# A nanobody interface with a Eubacteriales zinc-finger domain-containing protein

The starting design is a 125-residue nanobody that sits with all three complementarity-determining regions (CDRs) against a zinc-finger domain-containing protein from Eubacteriales. All structures and binding outcomes here are computed, and none comes from an experiment.

Target sequence: MGKTFCRRCLMDEVLGEAEYVHMKEYISAIDDYIKTSEEEYEKRLSICKECDSLINGMCKLCGCFVEIRAAVKTNYCPNKNKYW

Starting nanobody: QVQLQESGGGLVQPGGSLRLSCAASGLPFILLAMGWFRQAPGKEREFVAMIGASGDVTDYADSVKGRFTISRDNGKNTVYLQMDSLKPEDTAVYYCAASVDNGNDPRSERAYSSWGQGTQVTVSS

Residues are numbered sequentially along each chain, without an antibody numbering scheme. In CDR1, Pro28 lies against target Glu19 and His22, while Ile30 and Leu31 cover a hydrophobic patch of target Leu15, Met23 and Phe65. CDR2 follows a target loop, with Ala53 and Ser54 hydrogen-bonded backbone to backbone with its Gly63. CDR3 runs from Val100, against target Tyr26 and Ile68, to Asn104, which hydrogen-bonds to target Arg69 and the backbone of target Thr74 and Tyr76.

Every mutation is in the nanobody. Each variant is built on, and compared with, the baseline: the best design up to that point.

## CDR2 and CDR3 along the target's loops

With p.Asn102Tyr, predicted affinity increases, and the variant becomes the baseline. Asn102 in CDR3 hydrogen-bonds to the backbone of target Cys62 and touches target Cys64. Tyrosine keeps that bond and lies against both cysteines, so the gain probably comes from its ring covering more of the loop.

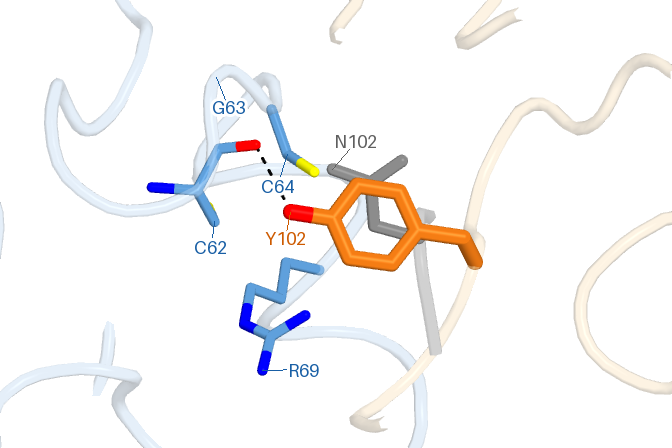
Close-up of p.Asn102Tyr with the old side chain in gray, the new one in orange, and target Cys62, Gly63, Cys64 and Arg69 in blue. Here and below, any dashes link polar atoms that lie close in one sampled model; a bond that most other predictions lack is treated as absent in the text.

The combination p.Pro28Val/p.Gly52Glu/p.Ala53Lys/p.Asn104Gly gives a large predicted loss. No reliable binding geometry emerges. It places long, charged side chains beside target Gly63 and removes the Asn104 side chain from its polar site, but no single mutation can be blamed.

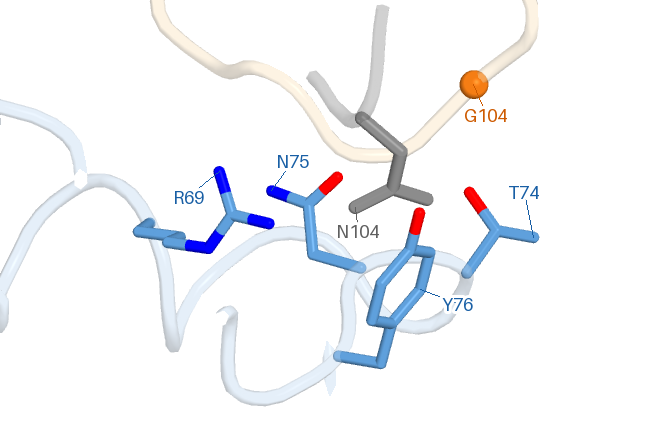
The p.Asn104Gly site with target Arg69, Thr74, Asn75 and Tyr76.

Next, p.Ser54Asn/p.Val100Pro outperforms the baseline in silico and replaces it. Asn54 retains serine's contacts with target Met58 and Gly63. Pro100 stays against target Tyr26 and Ile68 but gives up valine's contact with target Met23, and neighbouring Asp101 gains a salt bridge to target Arg69. Proline may stiffen CDR3 in a useful shape, although the two mutations are not separated.

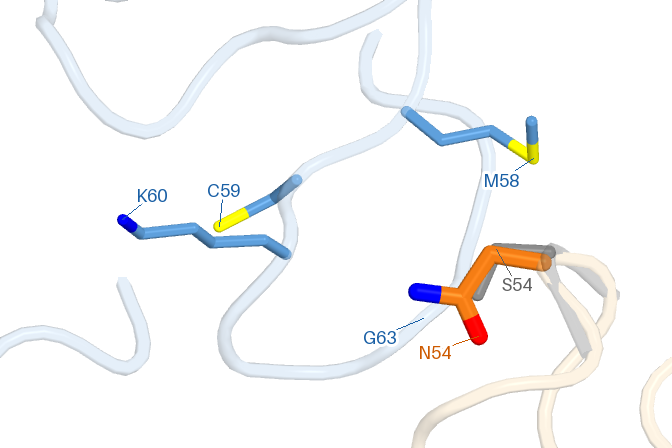
The p.Ser54Asn site with target Met58, Cys59, Lys60 and Gly63.

Predicted binding is much weaker with p.Asn54Val. Valine makes the same contacts with target Met58 and Gly63, so local contacts do not explain the loss, though the distant Asp101 loses its salt bridge. A nonpolar, β-branched residue may suit this CDR2 turn less well than serine or asparagine.

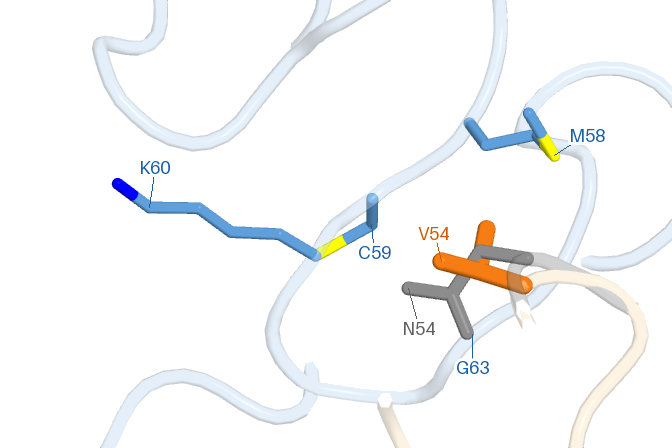
The p.Asn54Val site with target Met58, Cys59, Lys60 and Gly63.

For p.Ala33Asn/p.Val57Ile/p.Gly103Ala/p.Asn104Gly, predicted affinity is far lower. The complex cannot be modelled with confidence. In the baseline, Ala33 grazes target Cys64, Val57 rests on target Cys62 and Gly63, and the Gly103 backbone bonds to target Arg69. Enlarging these residues could crowd the interface, and the Asn104 side chain is again missing.

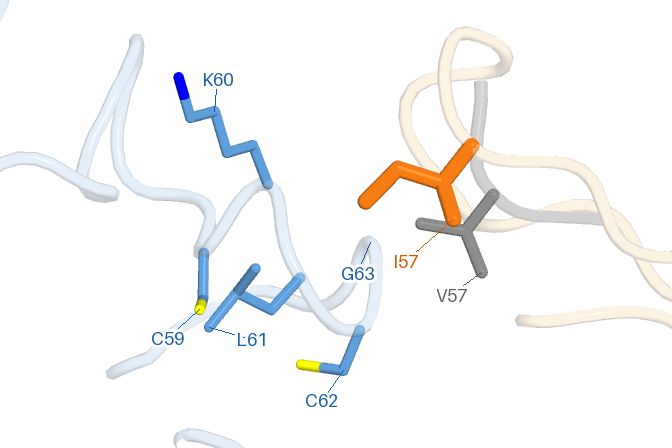
The p.Val57Ile site with the target loop from Cys59 to Gly63.

## CDR1 on the hydrophobic patch

The pair p.Ile30Phe/p.Leu31Gln underperforms in silico. Phe30 adds target Met23 and Phe65 to isoleucine's contacts with target Leu15 and Glu19. Gln31, however, leaves target Leu15 and Phe65 and lies against target Met23 and Ile68. Nearby, Leu27 gains contact with target Tyr26 while Pro28 loses target Glu19. A polar amide plausibly fits this nonpolar patch less well than leucine, but the phenylalanine may share responsibility.

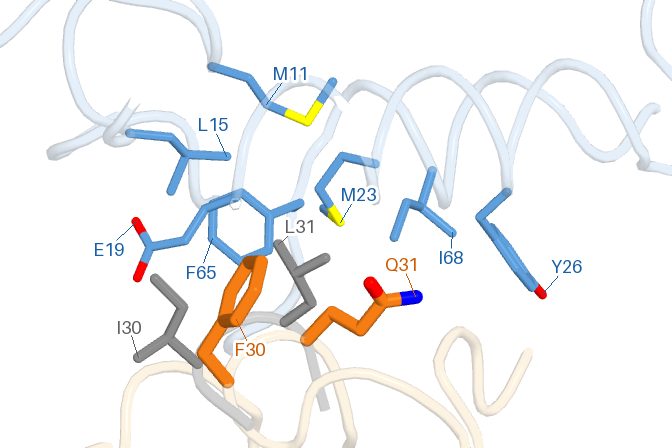
The p.Ile30Phe/p.Leu31Gln sites with target Leu15, Glu19, Met23, Phe65 and Ile68.

Predicted affinity decreases sharply with p.Pro28Gln/p.Ile30Met. Met30 touches the same target residues as isoleucine, while Gln28 keeps target His22 but loses Glu19. In CDR3, Asp101 sits less closely against target Arg69. These changes are modest for so large a loss; two flexible side chains may leave CDR1 less well organized.

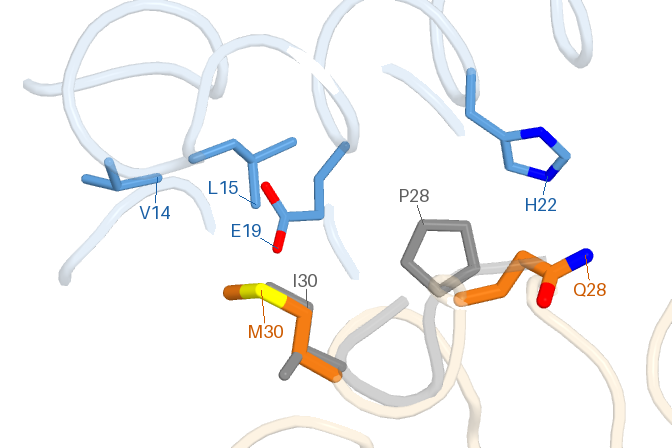
The p.Pro28Gln/p.Ile30Met sites with target Val14, Leu15, Glu19 and His22.

## Around target Gly63 and Arg69

A large predicted loss follows p.Ile30Phe/p.Gly52Thr/p.Asn54Ile/p.Gly103Asp. The model finds no dependable placement for the nanobody. Two glycines near the target acquire side chains, and position 54 again becomes β-branched, as in the valine variant. Any of these changes, or the larger residue at position 30, could contribute.

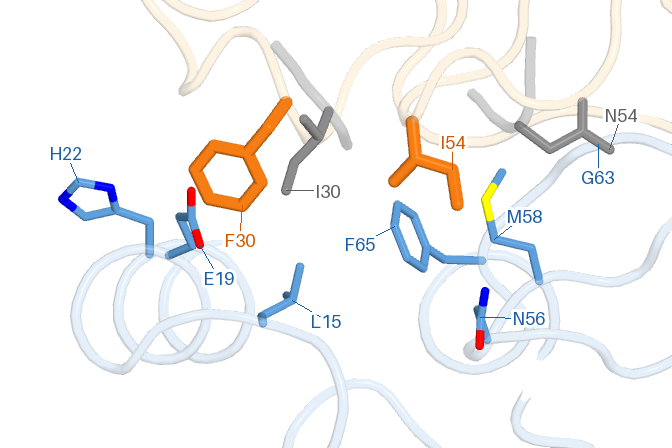
The p.Ile30Phe and p.Asn54Ile sites with target Leu15, Glu19, Met58, Gly63 and Phe65.

With p.Asn54Ser/p.Asn104Gly, predicted binding is far weaker. The docked arrangement is again uncertain. Because Ser54 is compatible with a modelled complex in the earlier designs, suspicion falls on position 104. Glycine has no amide with which to maintain the hydrogen-bond network around target Arg69, Thr74 and Tyr76.

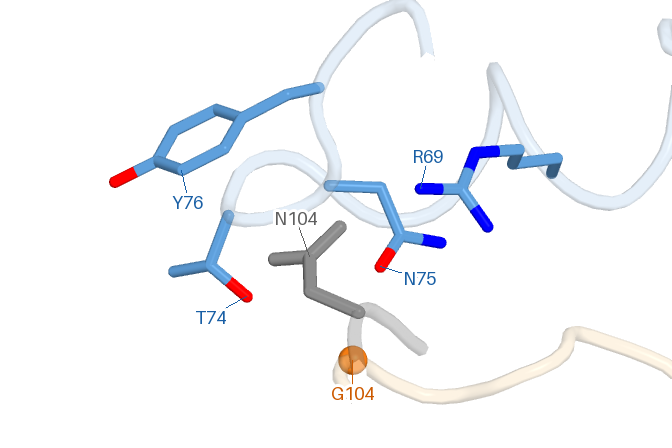
The p.Asn104Gly site beside target Arg69, Thr74, Asn75 and Tyr76.

The variant p.Gly52Ala/p.Asp101Asn brings a predicted gain and is adopted as the baseline. Gly52 only brushes target Gly63, whereas Ala52 rests against it. Asn101 keeps the hydrogen bond to target Asn75 but gives up the salt bridge to target Arg69, which therefore appears dispensable. The new methyl group may fill a small gap over the target loop.

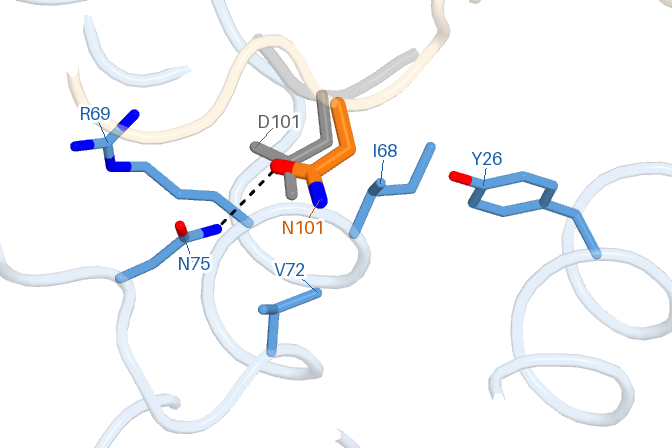
The p.Asp101Asn site with target Tyr26, Ile68, Arg69, Val72 and Asn75.

Predicted affinity is essentially unchanged by p.Asn101Asp/p.Glu109Arg, and the baseline stays. Asp101 bonds to target Asn75 as asparagine does, without recovering the salt bridge, and neither residue at position 109 makes a lasting target contact. Position 101 seems to accept either side chain, which indirectly points to Ala52 as the source of the preceding gain.

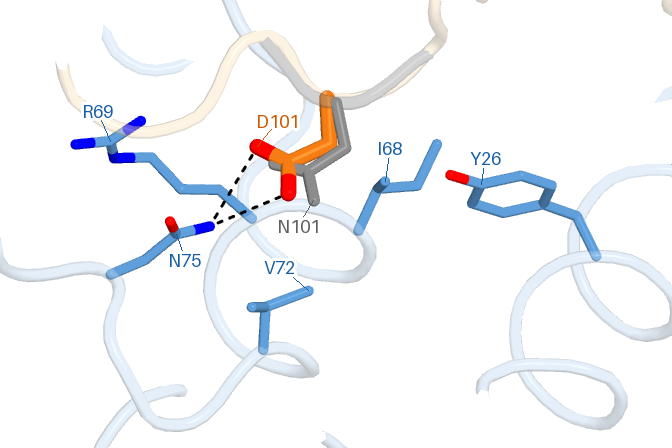
The p.Asn101Asp site with target Tyr26, Ile68, Arg69, Val72 and Asn75.

For p.Tyr102Ser/p.Asn104Asp, predicted affinity falls steeply. Ser102 loses the bond to target Cys62 and only skims target Cys64 and Arg69. Asp104 remains against target Tyr76, with a backbone hydrogen bond, but loses the bonds to target Arg69 and Thr74. Ile30 also leaves target Leu15. Serine is probably too short, and aspartate, despite the nearby arginine, lacks asparagine's side-chain hydrogen-bond donor.

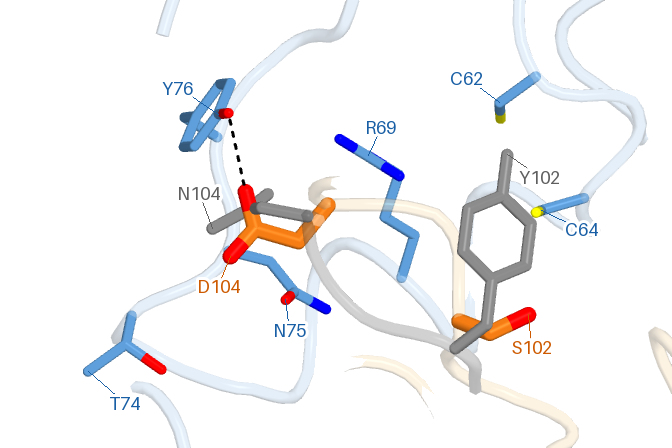
The p.Tyr102Ser/p.Asn104Asp sites with target Cys62, Cys64, Arg69, Thr74 and Tyr76.

## The helix face and adjoining loops

Predicted affinity is higher with p.Leu27Phe/p.Asn101Asp/p.Tyr112Trp/p.Ser113Glu, which becomes the baseline. Leu27 lightly touches target His22 and Tyr26, whereas Phe27 settles against Tyr26. Glu113 both contacts and hydrogen-bonds to that tyrosine, where serine has no stable contact. Asp101 keeps the bond to target Asn75, position 112 remains without a steady target partner, and Ile30 gains target Val14. Engaging target Tyr26 from two CDRs is the likeliest explanation, though no mutation is isolated.

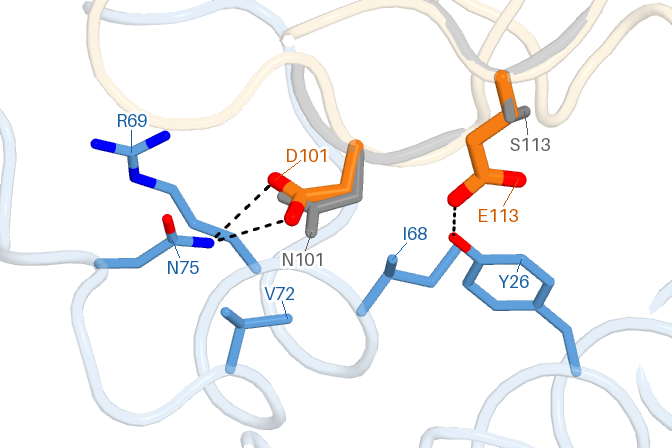
The p.Asn101Asp and p.Ser113Glu sites with target Tyr26, Ile68, Arg69, Val72 and Asn75.

On its own, p.Ala52Phe underperforms by a wide margin in silico. The ring reaches target Leu61 and Cys62 as well as Gly63, and Asp101 regains its salt bridge. However, Ala53 loses its backbone bond to target Gly63 and its contact with target Phe65, and Ile30 leaves target Val14. The space seems to fit a methyl group, with a ring prying CDR2 out of position.

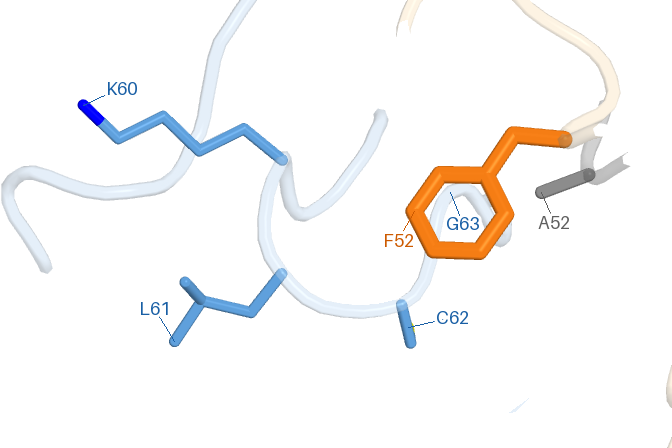
The p.Ala52Phe site with target Lys60, Leu61, Cys62 and Gly63.

Predicted binding is weaker for p.Leu31Phe/p.Tyr102Lys. Phe31 extends leucine's contacts to target Met11, Glu19 and Ile68, but Pro28 loses target Glu19 and Ile30 loses target Val14. Lys102 keeps the bond to target Cys62, yet no longer covers the cysteines and brings a positive charge close to target Arg69. Repulsion, lost ring contacts or crowding in CDR1 could each account for the result.

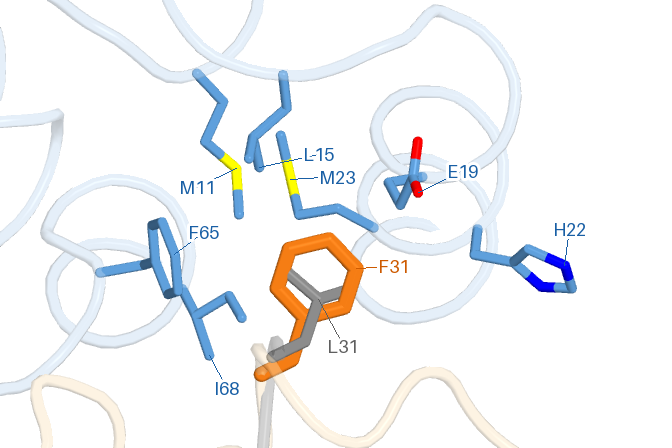
The p.Leu31Phe site with target Met11, Leu15, Glu19, Met23, Phe65 and Ile68.

The mutation p.Phe27Glu produces a predicted loss. Glutamate abandons target Tyr26 to contact and hydrogen-bond with target His22, and Ile30 loses target Val14. The new, probably exposed, bond apparently cannot replace the contact between aromatic rings.

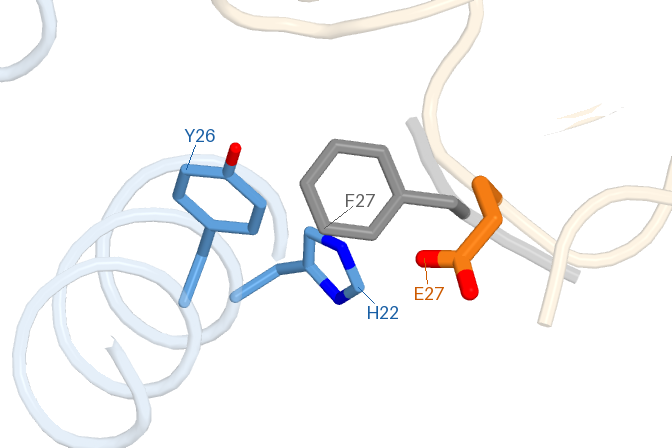
The p.Phe27Glu site with target His22 and Tyr26.

With p.Pro28Glu, predicted affinity decreases. Glu28 retains proline's contacts with target Glu19 and His22 and adds a hydrogen bond to the histidine, but its negative charge sits close to that of Glu19. Ile30 also loses target Val14 and Leu15. Charge repulsion and the loss of proline's rigidity may together displace CDR1.

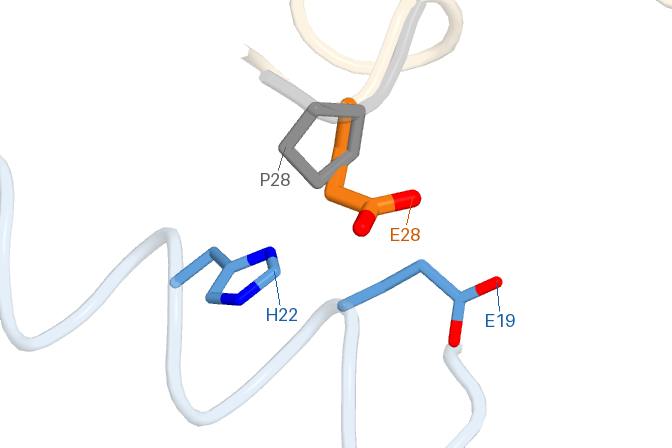
The p.Pro28Glu site with target Glu19 and His22.

## The interface as a whole

The best design carries p.Leu27Phe/p.Gly52Ala/p.Ser54Asn/p.Val100Pro/p.Asn102Tyr/p.Tyr112Trp/p.Ser113Glu. Its predicted affinity is much higher than that of the starting nanobody, and its interface is modelled with confidence.

Final nanobody: QVQLQESGGGLVQPGGSLRLSCAASGFPFILLAMGWFRQAPGKEREFVAMIAANGDVTDYADSVKGRFTISRDNGKNTVYLQMDSLKPEDTAVYYCAASPDYGNDPRSERAWESWGQGTQVTVSS

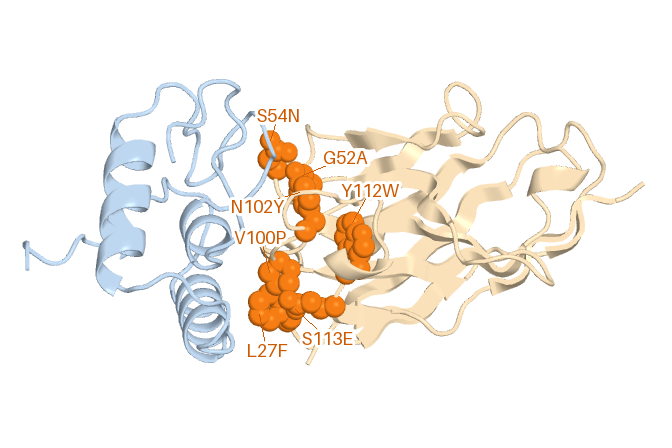
The whole final complex, with the target in pale blue, the nanobody in pale orange and side chains that differ from the start as orange spheres.

In CDR1, the predictions favor an aromatic residue at position 27 against target Tyr26, proline at 28, and the aliphatic Ile30 and Leu31 over target Val14, Leu15, Met23 and Phe65. In CDR2, they favor alanine at 52 and a small polar residue at 54, with Val57 alongside, preserving the backbone bonds from positions 53 and 54 to target Gly63.

In CDR3, they favor tyrosine at 102 over target Cys62 and Cys64, and retaining Gly103 and Asn104 at the polar site around target Arg69, Thr74 and Tyr76. Position 101 can be aspartate or asparagine, bonded to target Asn75. Pro100 and Glu113 both meet target Tyr26, but are supported only as parts of combined variants.

The predictions argue against a bulky ring at 52, β-branching at 54, glutamate at 27 or 28 and, less directly, replacing Asn104 or placing a positive charge near target Arg69. Added contacts tend not to improve predicted binding when they come at the cost of the backbone bonds to target Gly63 or the fit of CDR1 on the hydrophobic patch.